Mutating a nanobody against a Burkholderia LprI family protein

The target is a lysozyme inhibitor LprI family protein from the Burkholderia cepacia complex, or possibly one domain of it: MGTATGQTAVDLLRPFSGVYLALAASNKEFAKYRAAQCEFSASLSGGGAGNAHEMGRLACVAALNGARVEQLRNAVSELPSK

The starting binder is a nanobody of 125 residues: DVQLVESGGGLVNPGGSLRLSCAASGRTSSIYATGWFRQAPGKEREFVVAIRRDGSTHDAVSLEGRFTISRDNAKNTVYLQINSLRPEDTAVYYCASLLLFLGESPSSADGYAYWGQGTLVTVSS

Backbone model:
Amino acid sequence: MGTATGQTAVDLLRPFSGVYLALAASNKEFAKYRAAQCEFSASLSGGGAGNAHEMGRLACVAALNGARVEQLRNAVSELPSK
Amino acid sequence: DVQLVESGGGLVNPGGSLRLSCAASGRTSSIYATGWFRQAPGKEREFVVAIRRDGSTHDAVSLEGRFTISRDNAKNTVYLQINSLRPEDTAVYYCASLLLFLGESPSSADGYAYWGQGTLVTVSS
């Protein structure tokens, strides 16, 4: 069995069609949340458009991506071997 | 966790060439793609090129093939070869790792989870 990384977790669930579909839906909502949250975080950094705004947005995106990977890794760490 | 360190930046003459390195450490087996981005003074961060786990590449069309990405798996290092350098190539160059594919294009910065600190390339005018 491979390690339980974020993308590895998605791959491990692919044969479990019902669980996989739920995870796909969850990933879609995560992307929507990430976009909205990071626009909010960016507004605190730059107050509007500009380099500081975009740098703040990307920092937020990277942080949420990292946290999501850990969340998925933890969620599947207890799965038995197939 | 993946850590990325860029190197190889410096001052070069127009028409010259430069090779940048992106050394990865940590959970490098989890990387699905490594991308290069750049940010010129006063401009937004711009996609340059990416290499996926399977070795396939994705280039920014506007850069006219002057940027070539390659990977040395034994060293956990991705390289960016920059040819025919122009003053407009002056920028801080960043490498980044994509660990979770959510359907974003590899040209989108939003898909990347870990970023290096950047290496400055200056092309004299």
């Amino acid at each position: 069995m491979g390690t339980a990384t974020g993308q590895t977790a998605v791959d491990l669930l692919r044969p479990f069609s019902g669980v996989y579909l739920a995870l796909a839906a969850s990933n879609k909502e995560f992307a929507k949340y990430r976009a909205a949250q990071c626009e909010f975080s960016a507004s605190l950094s730059g107050g509007g458009a500009g380099n500081a705004h975009e740098m703040g947005r990307l920092a937020c995106v990277a942080a949420l991506n990292g946290a999501r990977v850990e969340q998925l890794r933890n969620a599947v760490s207890e799965l038995p071997s197939k | 966790d993946v850590q990325l360190v860029e190197s190889g930046g410096g001052l070069v003459n127009p028409g010259g060439s430069l090779r940048l390195s992106c050394a990865a450490s940590g959970r490098t087996s989890s990387i699905y793609a490594t991308g290069w981005f750049r940010q010129a003074p006063g401009k937004e961060r711009e996609f340059v090129v990416a290499i996926r786990r399977d070795g396939s590449t994705h280039d920014a069309v506007s850069l006219e093939g002057r940027f070539t990405i390659s990977r040395d798996n034994a060293k956990n290092t991705v390289y960016l070869q920059i040819n025919s350098l122009r003053p407009e190539d002056t920028a801080v160059y960043y490498c980044a790792s994509l660990l979770l594919f959510l359907g974003e294009s590899p040209s989108s910065a939003d898909g990347y989870a870990y970023w290096g600190q950047g290496t400055l390339v200056t092309v004299s005018s």

The site is mostly helical, with a loop that includes target Thr8. It mixes nonpolar residues such as Val69 and Leu72 with asparagines and charged side chains. Numbering runs sequentially along each chain, not by an antibody scheme, and CDR1 to CDR3 are the nanobody's binding loops. All structures and binding changes here are computed predictions, not measurements. Each mutant is made from the best design so far, called the working design, and compared with it.

Here is the call for S30Y in CDR1 with L102V in CDR3: predicted binding is down. Neither the starting binder nor the mutant can be placed reliably on the target, so contacts cannot explain the result. Both mutations are dropped.

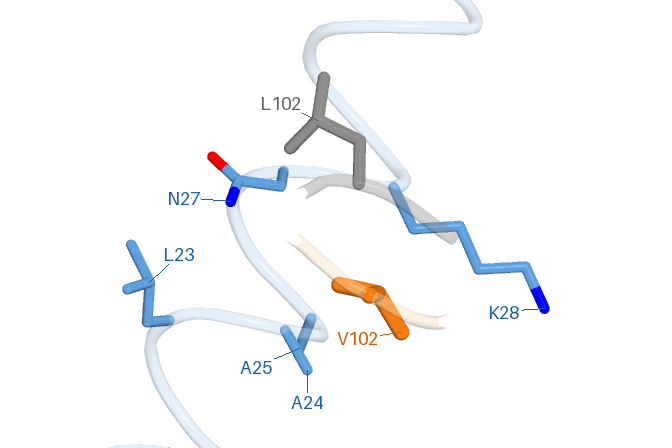
L102V near target Leu23, Ala24 and Asn27, with the old binder laid onto the new pose (old side chain gray, new orange, target residues blue). The close-ups each come from a single predicted structure, whose polar contacts are dashed; the discussion ignores those that don't recur across predictions.

Y32Q and A109L, applied together, yield a binder predicted to be about equivalent to the working design. Its placement is still uncertain, and the starting sequence stays.

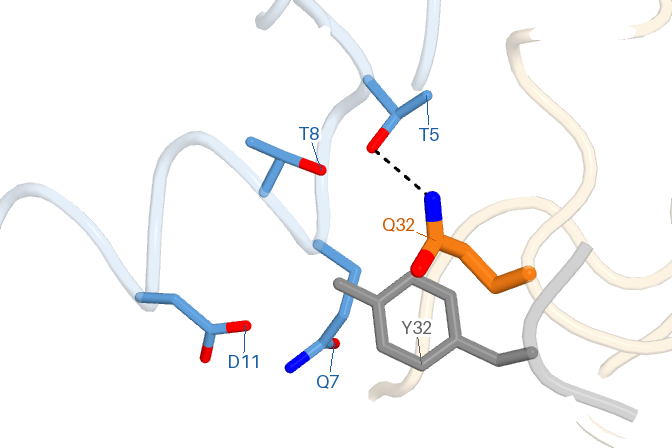
Y32Q near target Thr5, Gln7, Thr8 and Asp11.

Modeling suggests that, with R53W in CDR2 and L100P in CDR3, the binder gains affinity. A credible pose emerges, with binder Trp53 grazing target Gln7 and binder Pro100 brushing target Ala9, Val69 and Arg73. Such light contacts explain little. Proline may stiffen CDR3 in a useful shape, or removing a positive charge may suit a site with several arginines. Neither mutation can be credited alone, and both enter the working design.

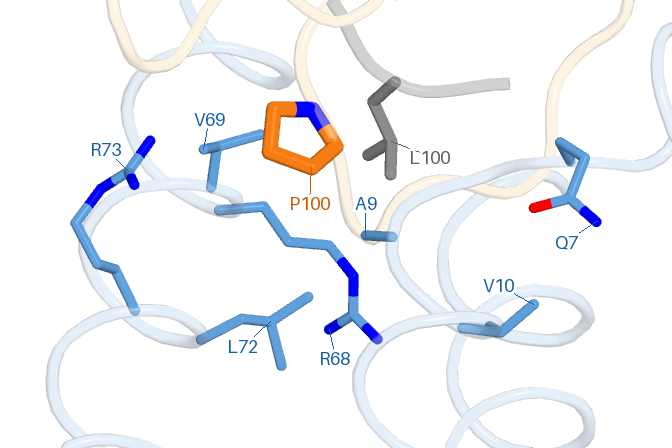
L100P near target Ala9, Val69 and Arg73.

Under D110Y, predicted affinity goes down sharply. Binder Asp110, in CDR3, forms a salt bridge with target Arg57 and backbone hydrogen bonds to target Arg34 and Asn65. With tyrosine, the binder has no dependable pose. A neutral ring cannot replace the charge pairing, which probably matters, so Asp110 stays.

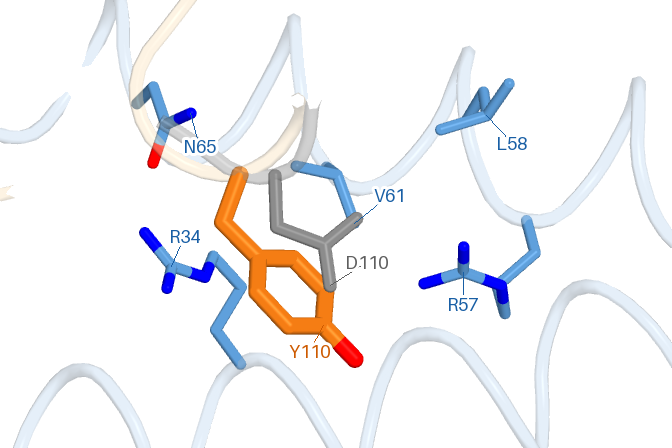
D110Y laid onto the earlier pose, near target Arg34, Arg57 and Asn65.

Once L99D is introduced, the modeled interaction strengthens. Binder Leu99 rests against target Val69, and aspartate keeps that contact while adding a salt bridge to target Arg73. The pose also shifts, bringing backbone hydrogen bonds from binder Asp1 to target Glu70 and from binder Ser29 to target Gly6. The gain plausibly comes from pairing a charge without giving up packing, and L99D is kept.

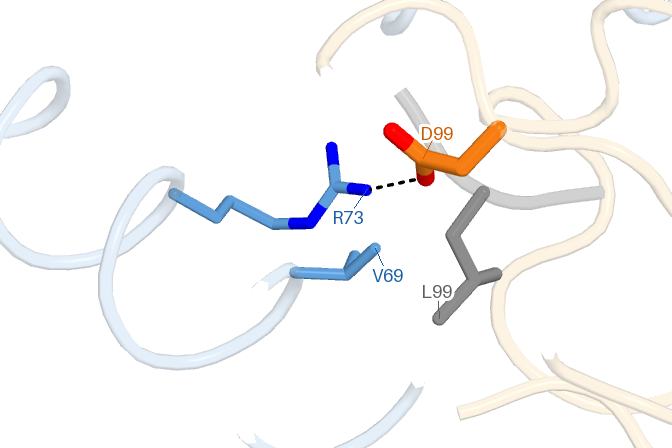
L99D beside target Val69 and Arg73.

As a variant of the working design, Y112F with A113G is predicted to be a much weaker binder. Both original residues engage target Asn65, Tyr112 through a backbone hydrogen bond and Ala113 through packing. The mutant cannot be placed with confidence. The missing hydroxyl, the missing methyl or glycine's flexibility could be responsible, and neither mutation is kept.

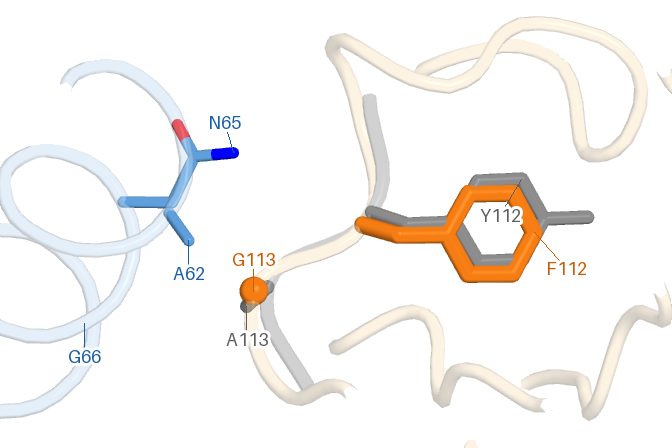
Y112F and A113G near target Ala62, Asn65 and Gly66.

For R27Q, W53N and L102Q together, the call is that predicted binding is far down. In the working design, binder Arg27 pairs with target Glu70, although it also lies against the like-charged target Arg73. Binder Trp53 contacts target Gln7, and binder Leu102 nestles among target Phe30, Asn65, Arg68 and Val69. Three neutral amides remove a charge and two hydrophobic side chains at once, so the blame cannot be divided. No reliable pose remains, and all three are discarded.

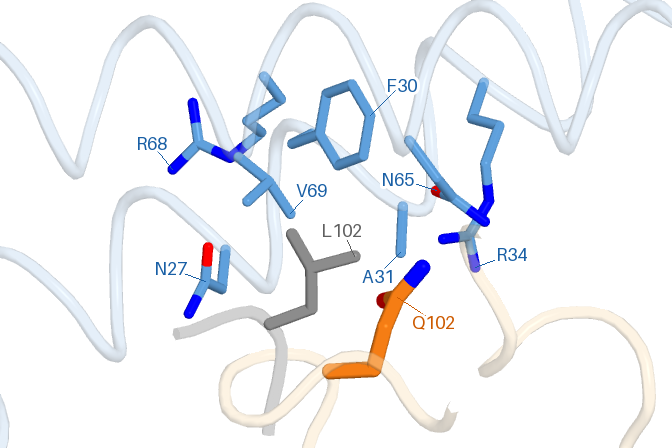
L102Q laid onto the earlier pose, near target Phe30, Asn65, Arg68 and Val69.

F101Q, applied alone, yields a binder expected to be far looser. Binder Phe101 sits against target Ala9, Leu72, Arg73 and Val76 and makes a backbone hydrogen bond to target Asn27. With glutamine, the placement becomes uncertain. A polar amide probably suits this largely nonpolar patch poorly, because burying it sacrifices hydrogen bonds to water. The mutation is dropped.

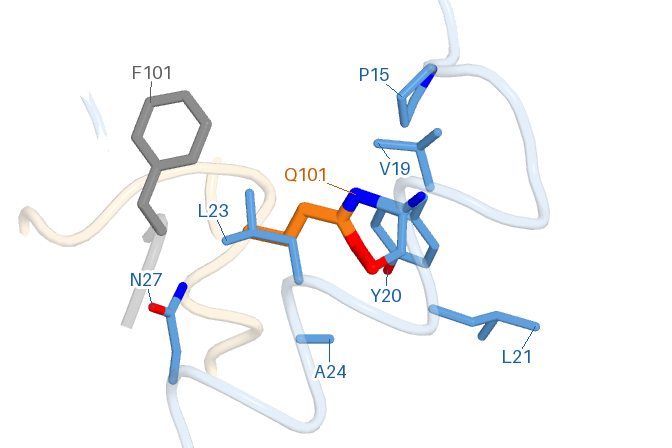
F101Q near target Tyr20, Leu23 and Asn27.

With Y32L and F101L, modeling suggests that the binder gains affinity. Binder Tyr32 has no steady contact, whereas Leu32 meets target Thr8, as binder Pro100 now does too. Binder Leu101 keeps the hydrogen bond to target Asn27 and the packing with target Leu72 and Arg73, so an aromatic ring appears unnecessary. The bond between binder Ser29 and target Gly6 is lost. Either mutation may drive the gain, and both are carried forward.

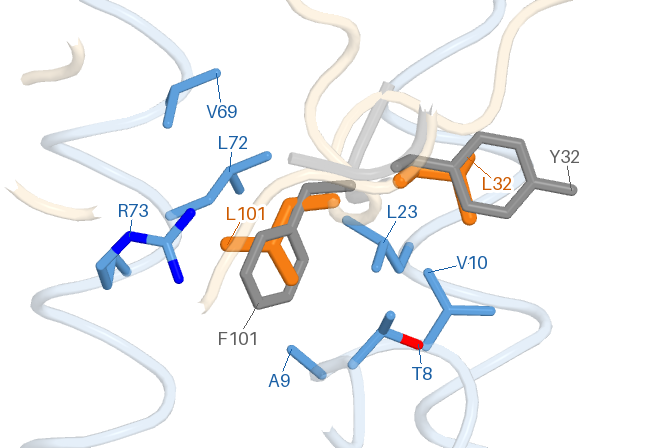
F101L and Y32L near target Thr8, Ala9, Leu72 and Arg73.

Under D110W, computed affinity goes down. Tryptophan keeps the backbone hydrogen bonds and spreads over target Arg34, Ala35, Arg57 and Val61. However, the salt bridge to target Arg57 disappears, and binder Leu102 loses contact with target Phe30. Together with D110Y, this suggests that negative charge is worth more here than extra surface. Asp110 stays.

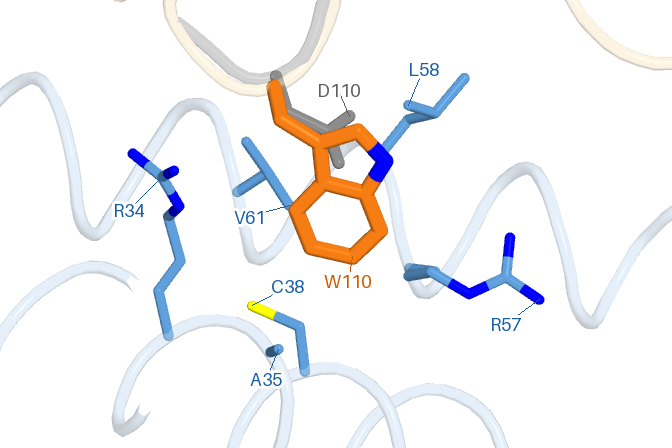
D110W near target Arg34, Ala35, Arg57 and Val61.

Once L101I and Y114P are introduced, the predicted interaction weakens greatly. Beforehand, binder Leu101 lies against target Leu72 and Arg73, while binder Tyr114 only skims target Gly66 and Val69. Afterward, there is no trustworthy pose. Isoleucine branches closer to the backbone and may fit badly, or proline may distort the end of CDR3. Both are dropped.

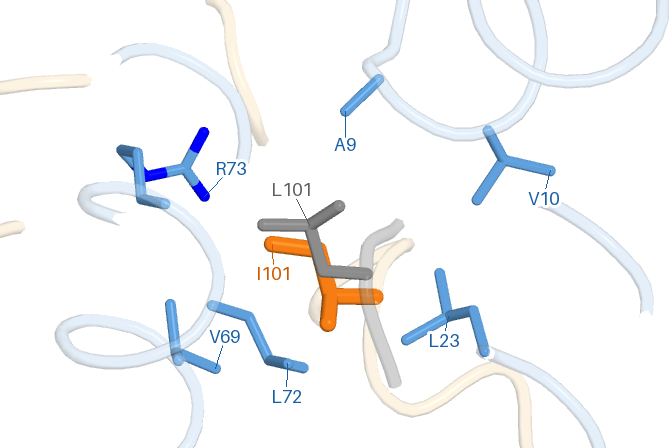
L101I laid onto the earlier pose, near target Ala9, Leu72 and Arg73.

The mutant carrying S30T and Y112F is expected to be a much weaker binder than the working design. Binder Ser30 only grazes target Arg73, and binder Tyr112 has its backbone hydrogen bond to target Asn65. The mutant's placement is unresolved, and it is set aside. Suspicion falls on Y112F, now shared by two large losses, but it is isolated in neither, and a backbone bond does not explain why the hydroxyl would matter.

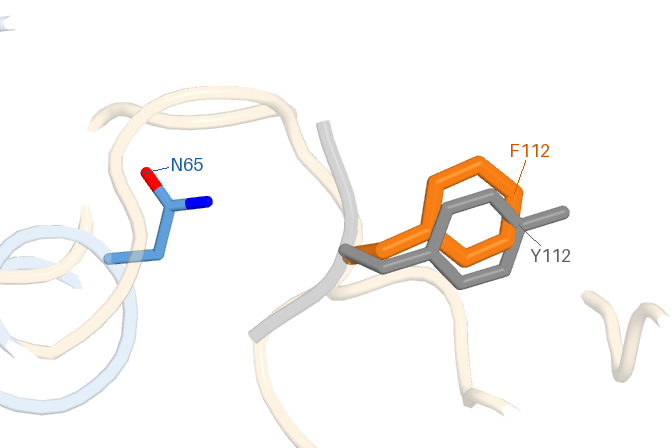
Y112F laid onto the earlier pose, beside target Asn65.

The call for E104I with Y112H is a steep fall in predicted binding. Binder Glu104 forms a salt bridge with target Arg34, whereas isoleucine lies against target Asn27, Phe30 and Ala31. Binder His112 lacks tyrosine's bond to target Asn65 and just reaches target Asn27. The whole pose differs, suggesting that one or both of the original residues help position CDR3. Neither mutation is kept.

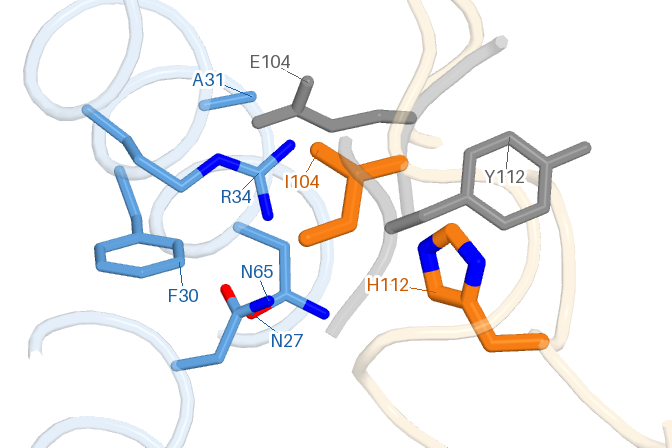
E104I and Y112H near target Asn27, Phe30, Arg34 and Asn65.

S30G, L32Y and A109V, applied together, yield a binder predicted to be tighter. Where binder Ser30 only brushes target Arg73, Gly30 makes a backbone hydrogen bond to it, perhaps because glycine permits backbone angles that serine disfavors. The restored binder Tyr32 keeps leucine's contact with target Thr8. Binder Val109 lightly touches target Leu58, where alanine has no steady contact, while binder Leu102 parts from target Phe30. The new hydrogen bond is a plausible cause, though the effects cannot be separated. All three join the working design.

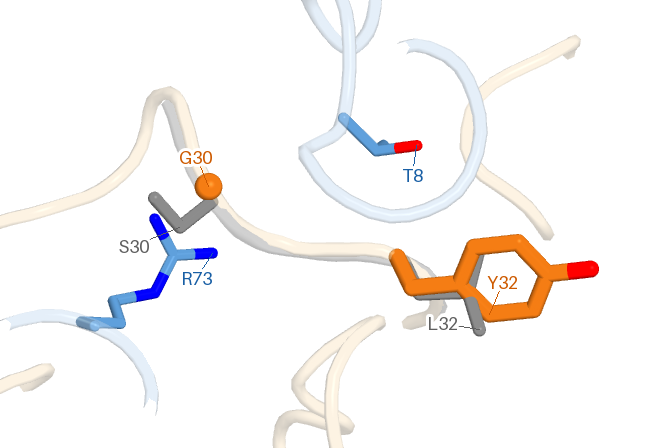
L32Y and S30G beside target Thr8 and Arg73.

Modeling suggests that, upon W53Y and L101M, the binder loses a great deal of affinity. Binder Trp53 only skirts target Thr5, Gly6 and Asp11, while binder Leu101 now fits against target Ala9, Leu72, Arg73 and Val76. The mutant has no convincing pose. Flexible methionine may fill that patch less well, or tryptophan may matter more than its contacts imply. Both mutations are discarded.

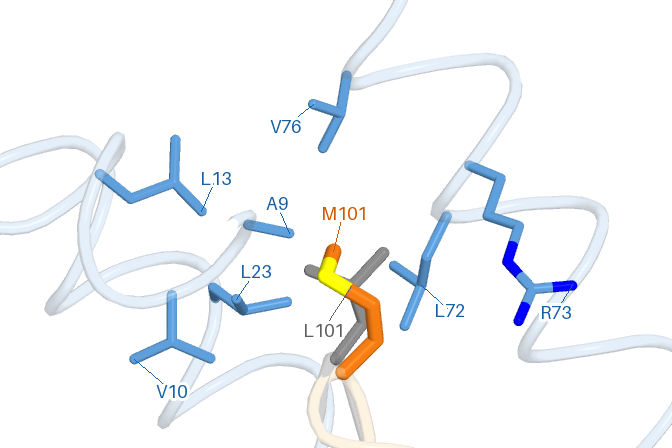
L101M near target Ala9, Leu72, Arg73 and Val76.

Under A113R, predicted affinity drops steeply. Binder Ala113 tucks against target Asn65. Arginine instead reaches over target Gly66 and Val69 and forms a salt bridge with target Glu70, but it also approaches the positive target Arg73. That residue loses its packing with binder Arg27 and its hydrogen bond with binder Gly30. These costs appear to outweigh the new bridge and binder Leu102's renewed contact with target Phe30, so Ala113 stays.

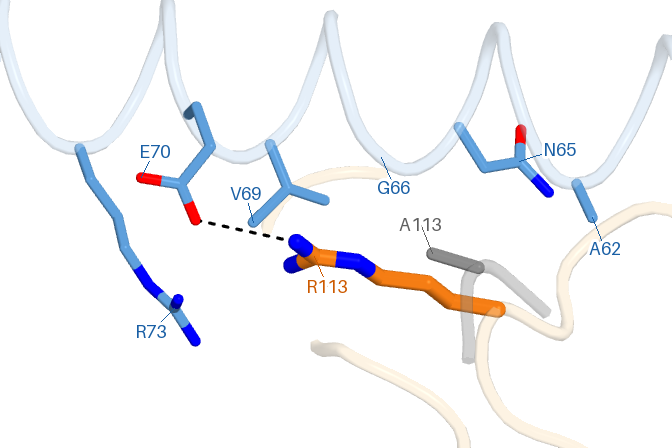
A113R near target Asn65, Val69, Glu70 and Arg73.

The best design overall carries S30G, R53W, L99D, L100P, F101L and A109V. It is predicted to bind far better than the start, with moderate confidence in its modeled interface.

Its sequence is: DVQLVESGGGLVNPGGSLRLSCAASGRTSGIYATGWFRQAPGKEREFVVAIRWDGSTHDAVSLEGRFTISRDNAKNTVYLQINSLRPEDTAVYYCASLDPLLGESPSSVDGYAYWGQGTLVTVSS

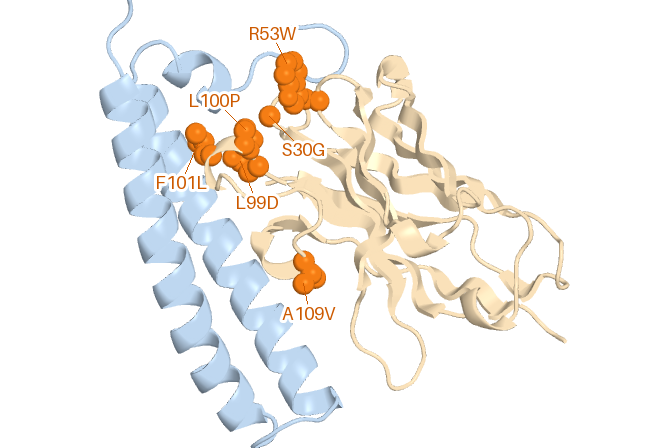
The final complex, with the target pale blue, the binder pale orange and side chains that differ from the start as orange spheres.

The predictions favor a binder whose CDR3 meets this target's arginines with acidic side chains: Asp99 for target Arg73, Glu104 for target Arg34 and Asp110 for target Arg57. Single mutations support the choices at 99 and 110. They also favor a well-fitted hydrophobic residue at binder position 101, leucine or phenylalanine, against target Leu72, with binder Leu102 against target Val69. Backbone hydrogen bonds to target Asn27 and Asn65 complete the CDR3 interface. With less direct evidence, the predictions favor binder Tyr112 and a small Ala113 beside target Asn65, binder Gly30 beside target Arg73, and the binder pair Trp53 and Pro100.

The changes to avoid in the binder are aromatic replacements for Asp110, a polar amide at 101 and a long, positive side chain at 113. In these models, added packing or a new salt bridge is no guarantee of improvement when it displaces existing interactions with the target's arginines.